# Fitting an antibody to a surface of acids and aromatic rings

A surface that mixes acidic side chains with aromatic and aliphatic ones poses a chemical problem: a binder must cover the oily patches without stripping water from charges it cannot satisfy. Such a site lies on the UPF0122 protein LIP_1627 from Bacillota, and the binder here is an antibody Fv.

Target: MEMGLLYDSYGELLTEKQRRFFELYFLDDLSLGEIADQFAVSRQAVYDILRRSQNTLERMEAKLGLVAAERARAGRLASLMTDAERLVQALADPASGSPEARRAAEAVRRGLEGLRSLERADAGGGAAGGLRTSE

Starting design: VH: EVQLQQSGPELVKPGASVKMSCKASGYDFTDYNMHWVKQKPGQGLEWIGYIAPAFGATKYNEKFKGKATLTSDKSSSTAYMELSSLTSEDSAVYYCARNRTLGYWGQGTLVTVSA VL: DIVMTQSPATLSVTPGDRVSLSCRASQSVSNYLHWYRQKSHESPRLLIKYASTLESGIPSRFSGSGSGSDFTLSINSVEPEDVGVYYCQNLDRSNITFGSGTKLEIK

The two are predicted to dock like this:
């Protein structure tokens, strides 16, 4: 499970210190040693705080499954986009379809593209979808 | 001092899988994330993902999900990458590199996919 | 994904020249931009981190500038050992992306 996705869904359940360490380590790719130096604590303390943070996020996903549900929706949407694109290609042959069918296939493809864009905006942690700290 | 030693070149057939290694020394393996980068012959660099050995956490470039699998073994200070369902597009040099600035690189593992 | 565009694709220079290599990001990356040099048949080597911080062991003739979306790597007096391909790289929280590279050659 990708820790960034868990954080987008459940990061508000972490303390401020846990969120800061999580962001520095998992999102900003700082080492345990670099974080320890920055906050004047031991590497073991940084590790312990991150482990507790990871456990909290994973426990909440085990209970709520928000990330799993989002991935399932994205996967189904991707499959529909693939099928819609194949349909558009098949109807491009004048012998294969009517102008009405071609227009309908294009409308489906555009609708799915719009839905995908909406899903990506929500998944990217927009103001309504998730919590974030300032950088 | 810090060294990343990668496994040797691989010649494999389409459809097979290959697993390569990156053995770290000169630092505490669990302190840093290990990144993997692809470079096709005569082409640029493409980030695959990373593994955080301390927690077993991974992050993948979406393009490589389902293609690459990253693992590690803390007891041997070794990171692994497995590539599945190989095609000619997977023929490349694959590098491991330590941490966000990619300041330390392995020597690369050449994978050649040939019928 | 953030697209990193490097220019020129190839730069031919005489030793001693001052050169500038450009990297443009499709979105702001603040100062999360790094520069690498890759010599033929070698792994990339980090030169500049966070747009302007010189990596330990890199000669002072290298410098970096810029922020946001426009970045420059400068070499104030090119030496023959500087031949290679130069890559910029962003550190995006979602993905790391590299520029297409600038090949530096000696005339």
């Amino acid at each position: 499970m990708e820790m960034g996705l868990l954080y987008d869904s459940y990061g508000e359940l972490l303390t401020e210190k846990q969120r800061r360490f999580f962001e520095l380590y998992f999102l900003d790719d700082l080492s345990l040693g670099e974080i320890a130096d920055q906050f004047a604590v031991s590497r073991q303390a940084v590790y312990d705080i991150l482990r507790r943070s990871q456990n909290t996020l994973e426990r909440m996903e085990a209970k709520l499954g928000l990330v799993a549900a989002e991935r399932a929706r994205a996967g189904r949407l991707a499959s529909l986009m693939t099928d819609a694109e194949r349909l558009v290609q098949a109807l491009a042959d004048p012998a294969s379809g009517s102008p009405e069918a071609r227009r309908a296939a294009e409308a489906v493809r555009r609708g799915l593209e719009g839905l995908r864009s909406l899903e990506r905006a929500d998944a990217g942690g927009g103001a309504a979808g998730g919590l974030r700290t300032s950088e | 001092e810090v060294q990343l030693q990668q496994s040797g070149p691989e010649l494999v057939k389409p459809g097979a899988s290959v697993k390569m290694s990156c053995k770290a020394s000169g630092y505490d393996f669990t302190d840093y994330n290990m990144h993997w980068v692809k470079q096709k012959p005569g082409q640029g660099l493409e980030w695959i993902g990373y593994i955080a050995p301390a927690f077993g956490a991974t992050k993948y470039n979406e393009k490589f999900k389902g293609k690459a699998t990253l693992t590690s073994d803390k007891s041997s200070s070794t990171a692994y990458m497995e590539l599945s369902s190989l095609t000619s597009e997977d023929s490349a040099v694959y590098y491991c590199a330590r941490n966000r600035t990619l300041g330390y690189w392995g020597q690369g593992t050449l994978v050649t996919v040939s019928a | 994904d953030i697209v990193m565009t490097q220019s020129p694709a190839t730069l031919s220079v005489t030793p001693g020249d001052r050169v500038s290599l450009s990297c443009r990001a499709s979105q702001s990356v603040s100062n999360y931009l790094h520069w690498y040099r890759q010599k033929s048949h070698e792994s990339p080597r980090l030169l500049i981190k966070y747009a302007s911080t010189l990596e330990s062991g890199i000669p002072s003739r290298f410098s970096g500038s810029g922020s946001g979306s426009d970045f420059t790597l400068s070499i104030n007096s090119v030496e023959p050992e500087d031949v290679g391909v130069y890559y910029c790289q962003n550190l995006d929280r979602s993905n790391i992306t590299f520029g297409s590279g600038t090949k530096l050659e000696i005339k």

All structures and effects on binding described here come from computation rather than experiment. Binder residues are marked HC (heavy chain) or LC (light chain), and unmarked residues belong to the target. Numbering is sequential along each chain. Each trial mutates the best design so far and is compared with it.

## Trial 1: HC Thr58Ile + HC Lys59Pro

Both original CDR-H2 residues only graze Glu2. What happens when they become nonpolar?

Result: The variant is a poorer predicted binder and is dropped. Both replacements remain peripheral, while LC Arg93 loses its salt bridge to Asp28. Proline's rigidity may disturb the fit, but neither mutation is tested alone.

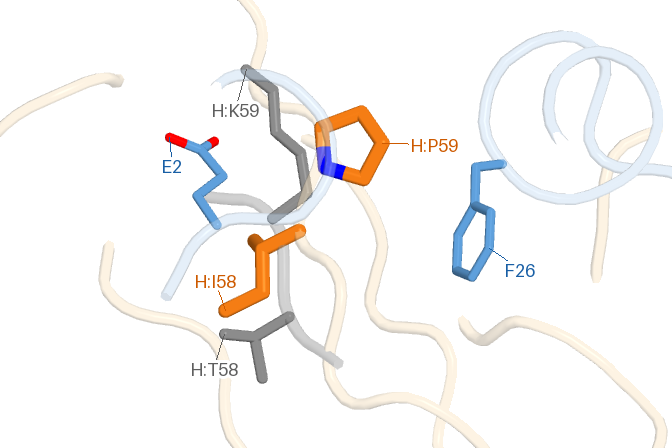
HC Thr58Ile + HC Lys59Pro near Glu2 and Phe26, with old side chains gray, new ones orange and target residues blue. Throughout, dashed lines are the polar contacts of just the one model drawn; the discussion ignores those that don't recur across predictions.

## Trial 2: HC Thr101Glu

This CDR-H3 threonine has no lasting target contact. How does an acid fare here?

Result: It gives a better predicted binder and is kept. HC Phe55 gains a backbone hydrogen bond to Gln54, but the glutamate itself sits near the like-charged Glu34, so its contacts do not explain the gain.

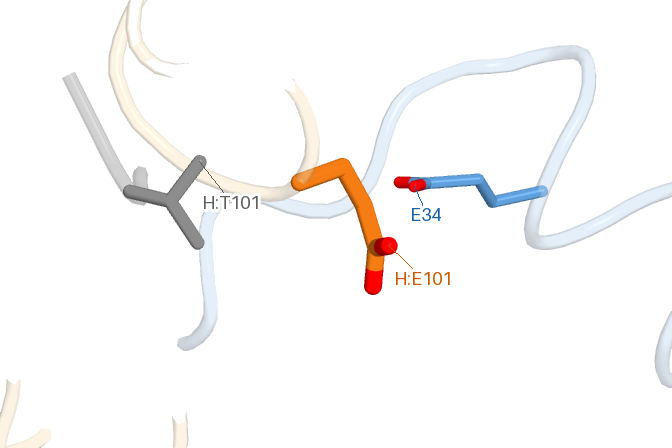
HC Thr101Glu near Glu34, with the old binder overlaid on the new pose.

## Trial 3: HC Asp31Ile

In CDR-H1, this aspartate forms a salt bridge with Arg43 and a backbone hydrogen bond with Leu32. Can isoleucine substitute?

Result: This poorer predicted binder is discarded. The backbone bond survives, but Arg43 loses its salt bridges to both this position and HC Asp28, probably leaving its charge poorly compensated.

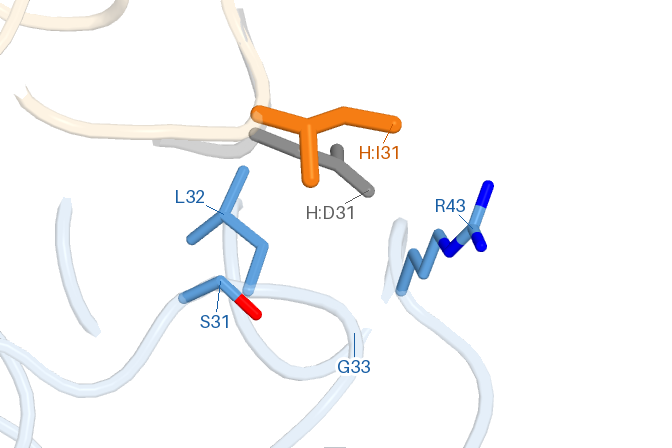
HC Asp31Ile beside Leu32 and Arg43.

## Trial 4: HC Glu101Thr + LC Leu91Ala

HC Glu101 lies near Glu34, and LC Leu91 in CDR-L3 rests against Asp28. What does shortening both do?

Result: The pair makes a poorer predicted binder and is rejected. Neither replacement holds a steady contact. Undoing trial 2 could account for the decline, so the leucine's contribution is unclear.

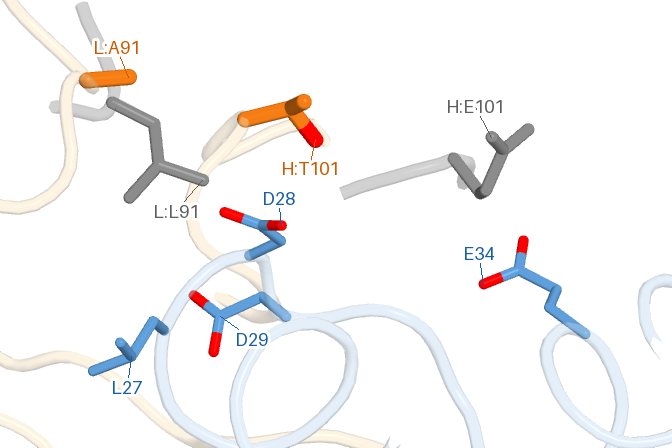
HC Glu101Thr + LC Leu91Ala with Asp28 and Glu34.

## Trial 5: HC Asp31Glu + HC Tyr32Lys

HC Asp31 pairs with Arg43, and HC Tyr32 leans on Ser31. How do a longer acid and a base compare?

Result: They yield a poorer predicted binder and are not kept. The glutamate retains the salt bridge and the lysine still touches Ser31, but HC Asp28 loses Arg43. Geometry may matter as well as charge, though either mutation could be responsible.

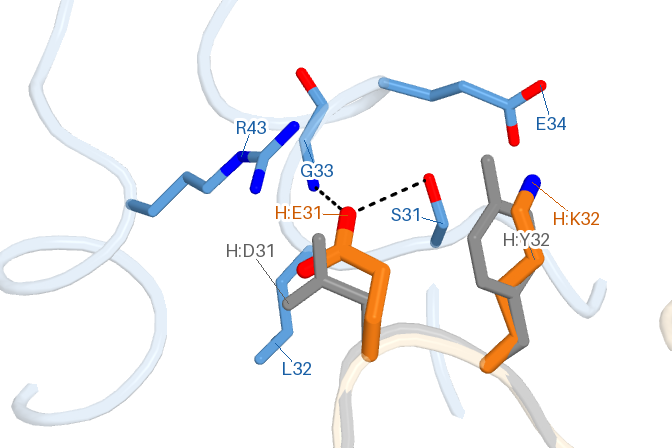
HC Asp31Glu + HC Tyr32Lys near Ser31 and Arg43.

## Trial 6: HC Asp31Tyr + HC His35Tyr + HC Phe55Leu

HC Asp31 pairs with Arg43, and HC His35 hydrogen-bonds to Asp29. In CDR-H2, HC Phe55 nestles among Tyr25, Phe26, Tyr47, Leu50, Arg51 and Gln54. What follows from changing all three?

Result: A far poorer predicted binder, which is dropped. The pose shifts, the salt bridge disappears and the leucine misses Arg51 and Gln54, although HC Tyr35 still bonds to Asp29. Several losses probably combine.

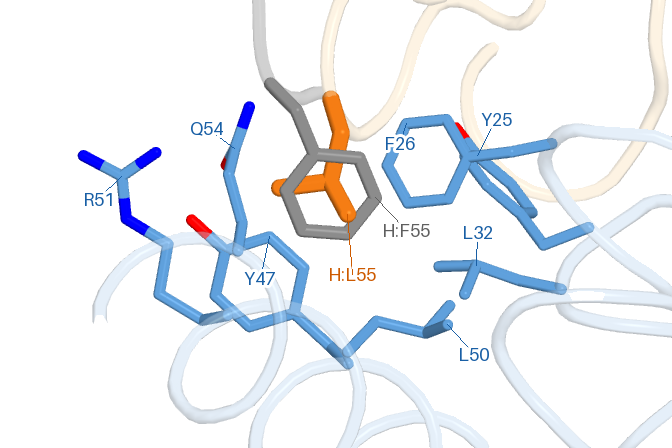
HC Phe55Leu among Tyr25, Phe26, Tyr47 and Leu50.

## Trial 7: HC Arg100Asp + LC Ser94Gly

HC Arg100 bonds to the Asp28 backbone and touches Asp29 and Leu30, while LC Ser94 brushes Leu27. What do a charge reversal and a glycine bring?

Result: This better predicted binder is carried forward. HC Asp100 makes little contact, but HC Asn99 now hydrogen-bonds to Asp29, and LC Gly94 forms a backbone bond with Leu27. Smaller residues may let the loops settle closer, though the credit cannot be divided.

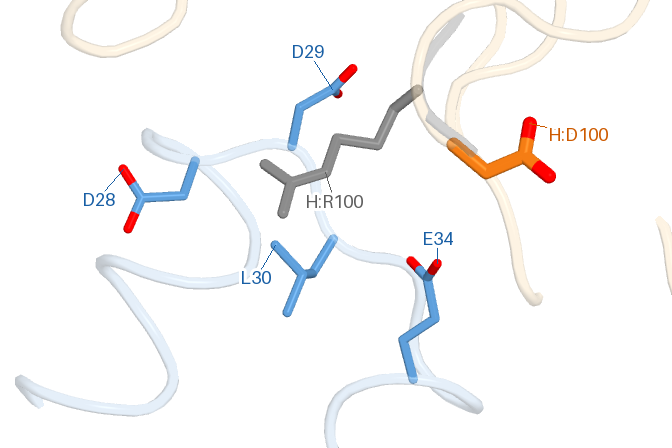
HC Arg100Asp near Asp28, Asp29 and Glu34.

## Trial 8: HC Thr30Val + HC Lys59His

HC Thr30 skims Leu32, and HC Lys59 now forms a salt bridge with Glu2. Does replacing them matter?

Result: Predicted binding is essentially unchanged, and neither is adopted. Valine stays marginal, while histidine hydrogen-bonds to Glu2, perhaps standing in for the salt bridge.

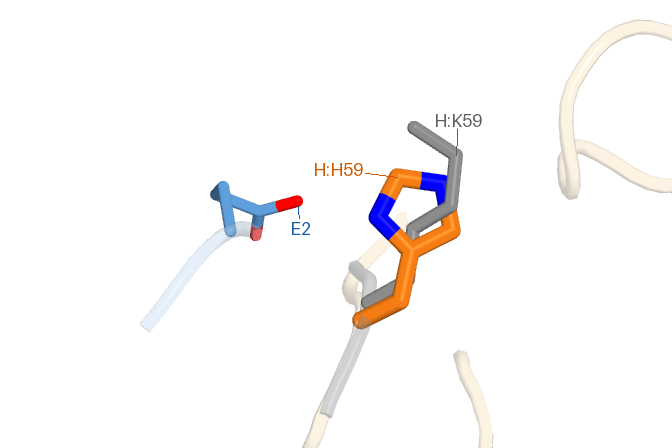
HC Lys59His beside Glu2.

## Trial 9: HC Tyr32Ser + HC Asn99Glu + LC Gly94Tyr

HC Tyr32 touches Ser31, HC Asn99 bonds to Asp29, and LC Gly94 bonds to the Leu27 backbone. How does this combination fare?

Result: It is a far poorer predicted binder and is discarded. The serine still touches Ser31, and the tyrosine trades the Leu27 bond for one to Asp8. The glutamate lies near both Asp29 and Glu34, making repulsion a plausible contributor.

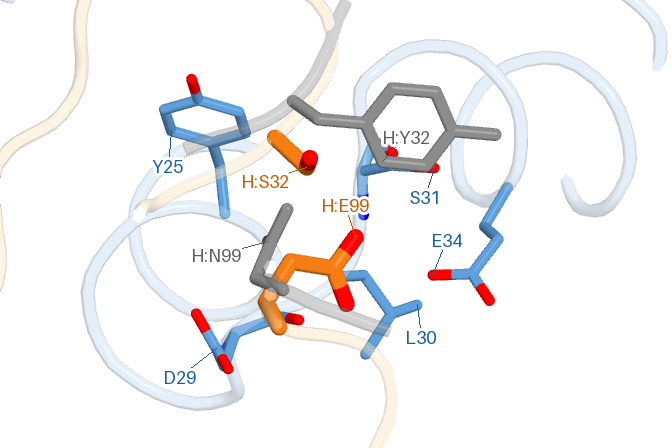
HC Asn99Glu + HC Tyr32Ser near Asp29, Ser31 and Glu34.

## Trial 10: HC Ala52Phe + HC Ala54Gly

These CDR-H2 alanines touch Tyr25 and Tyr47, respectively. What if one grows and the other shrinks?

Result: The outcome is a far poorer predicted binder, so both alanines stay. No reliable pose emerges. The ring may crowd the interface, or glycine may loosen the loop.

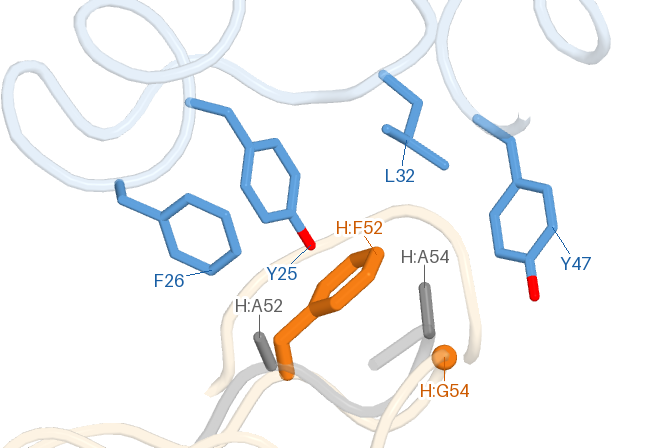
HC Ala52Phe + HC Ala54Gly overlaid on the earlier pose, near Tyr25 and Tyr47.

## Trial 11: HC Asn99Phe + HC Asp100Ser

HC Asn99 hydrogen-bonds to Asp29, while HC Asp100 hardly reaches Glu34. What do a ring and a hydroxyl offer?

Result: Together they make a better predicted binder and are kept. The phenylalanine only grazes Asp29, but the serine takes over the hydrogen bonding, and HC Glu101 gains a bond to Ser31. Replacing an acid with a neutral donor likely suits this acidic loop.

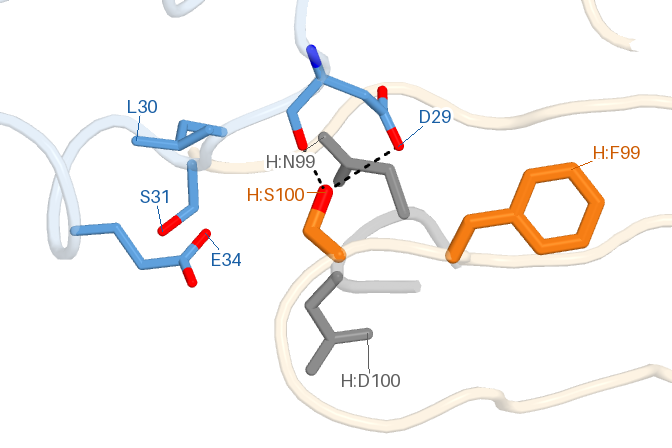
HC Asn99Phe + HC Asp100Ser near Asp29 and Ser31.

## Trial 12: HC Thr58Asp

This threonine lightly touches Met1, Glu2 and Met3. How does aspartate compare?

Result: It is a comparable predicted binder, so threonine stays. A backbone hydrogen bond to Met1 appears, while HC Ala52 loses contact with Tyr25, and the two may offset each other.

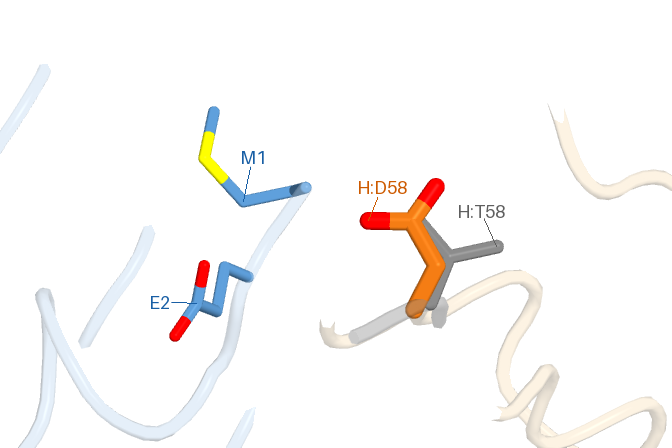
HC Thr58Asp beside Met1 and Glu2.

## Trial 13: HC Asn33Trp + HC Phe55Ser

HC Asn33 in CDR-H1 hydrogen-bonds to Tyr25 and Asp29, and HC Phe55 occupies the pocket beside Tyr47. Can aromatic bulk move between these positions?

Result: This far poorer predicted binder is rejected. Its pose is uncertain. An emptied pocket or crowding by tryptophan could each be the cause.

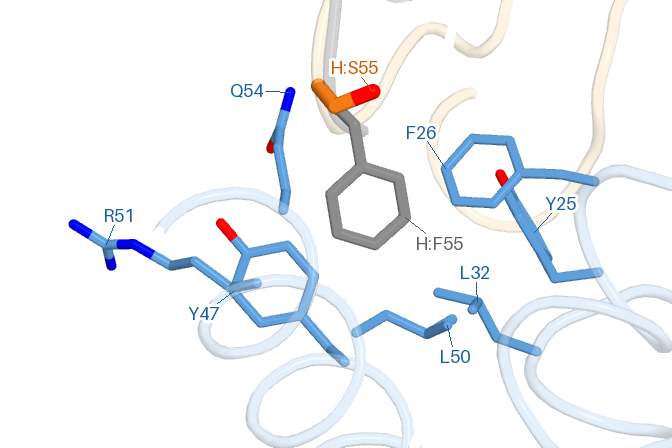
HC Phe55Ser overlaid on the earlier pose, among Tyr25, Phe26 and Tyr47.

## Trial 14: HC Phe55Gly

The ring contacts Tyr25, Phe26, Tyr47, Leu50 and Arg51. What happens when only this side chain is removed?

Result: Glycine gives a far poorer predicted binder with no dependable pose, so phenylalanine stays. This isolated mutation suggests that the ring anchors the complex by burying nonpolar surface.

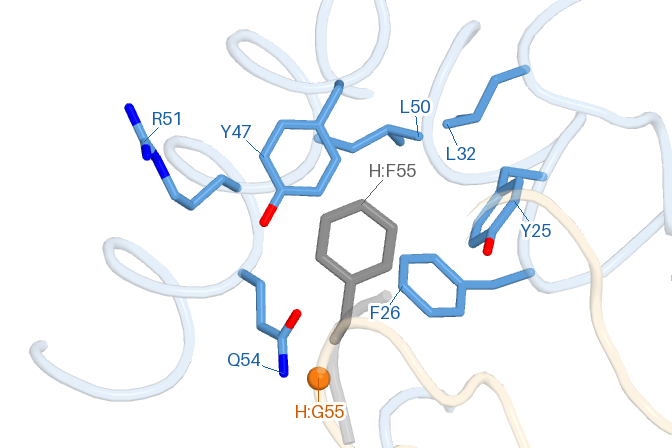
HC Phe55Gly with Tyr25, Phe26, Tyr47 and Leu50.

## Trial 15: HC His35Phe + LC Tyr32Trp

HC His35 hydrogen-bonds to Asp29, and LC Tyr32 in CDR-L1 brushes Asp28. Do different rings matter?

Result: Predicted binding holds about level, and the pair is not adopted. Phenylalanine rests against Asp29, while tryptophan remains peripheral. The histidine's bond seems dispensable, perhaps because HC Ser100 also serves Asp29.

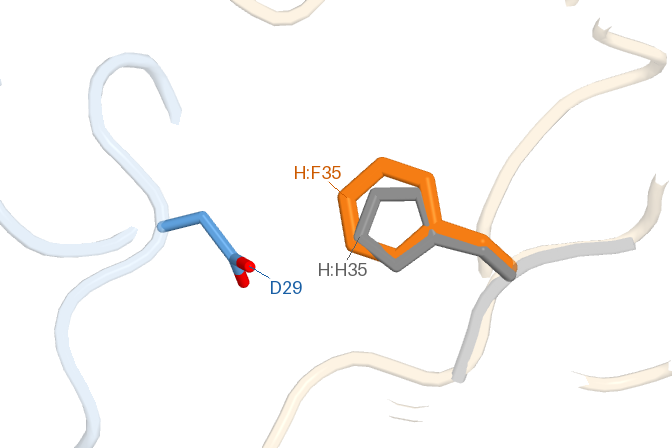
HC His35Phe beside Asp29.

## Trial 16: HC Tyr32Gln + HC Phe55Met + LC Arg93Tyr

HC Tyr32 touches Ser31, HC Phe55 fills its pocket, and LC Arg93 now only grazes Leu27. How do their replacements perform?

Result: They produce a far poorer predicted binder and are dropped. Glutamine keeps the Ser31 contact, and tyrosine bonds to Asp28 and Arg132. Methionine misses Tyr25 and Arg51, suggesting that a flexible chain fills the pocket less well, though its effect is not isolated.

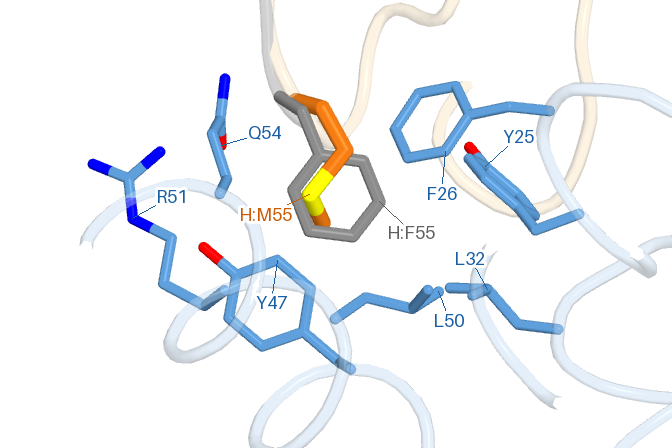
HC Phe55Met among Tyr25, Phe26, Tyr47 and Arg51.

## Trial 17: HC Asn33Leu + HC Ala57Leu + HC Thr58Tyr

HC Asn33 bonds to Tyr25 and Asp29, HC Ala57 touches Met3 and Phe26, and HC Thr58 skims the target's N-terminus. What do larger, more hydrophobic residues do?

Result: The variant is a better predicted binder and is kept. HC Leu33 lies against Tyr25 and Asp29, and HC Leu57 extends its reach to Met1, Phe22 and Gln54. HC Tyr58 forms backbone bonds with Met1 and Met3. Broader nonpolar burial probably helps, but no single mutation can claim the gain.

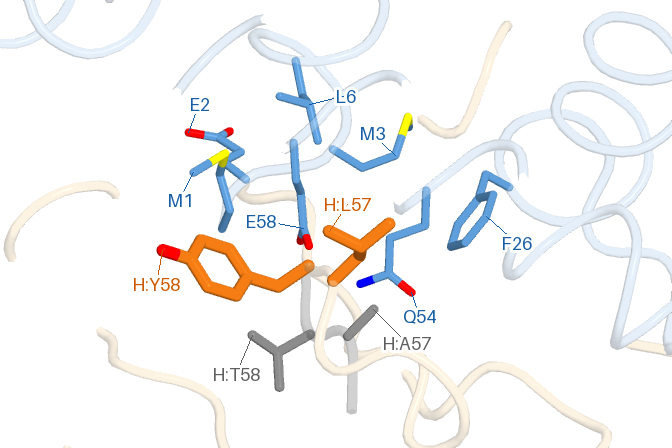
HC Ala57Leu + HC Thr58Tyr near Met1, Met3, Phe26 and Gln54.

## What the target wants

The design from trial 17 is the overall best, a far better predicted binder than the start, with a confidently modelled interface. It carries HC Asn33Leu + HC Ala57Leu + HC Thr58Tyr + HC Asn99Phe + HC Arg100Ser + HC Thr101Glu + LC Ser94Gly.

Final design: VH: EVQLQQSGPELVKPGASVKMSCKASGYDFTDYLMHWVKQKPGQGLEWIGYIAPAFGLYKYNEKFKGKATLTSDKSSSTAYMELSSLTSEDSAVYYCARFSELGYWGQGTLVTVSA VL: DIVMTQSPATLSVTPGDRVSLSCRASQSVSNYLHWYRQKSHESPRLLIKYASTLESGIPSRFSGSGSGSDFTLSINSVEPEDVGVYYCQNLDRGNITFGSGTKLEIK

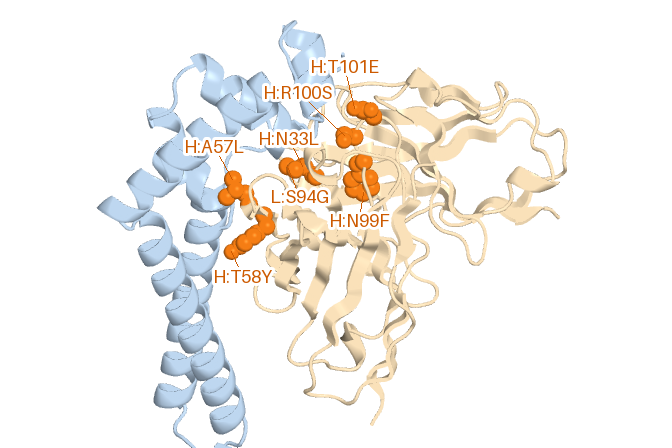
The final complex, with the target pale blue, the binder pale orange and side chains that differ from the start as orange spheres.

The predictions favor phenylalanine at HC 55, seated among Tyr25, Phe26, Tyr47 and Leu50, and aspartate at HC 31, paired with Arg43. Glutamate at HC 101 also helps, for unclear reasons.

On evidence from combined mutations, they favor leucines at HC 33 and HC 57, tyrosines at HC 32 and HC 58, and alanines at HC 52 and HC 54. Around Leu27 to Asp29, they prefer phenylalanine at HC 99, a small neutral serine at HC 100 and glycine at LC 94.

Above all, they argue against shrinking HC Phe55 or removing the charge at HC 31. More tentatively, they disfavor an acid at HC 99, proline at HC 59 and large rings at HC 33 or HC 52.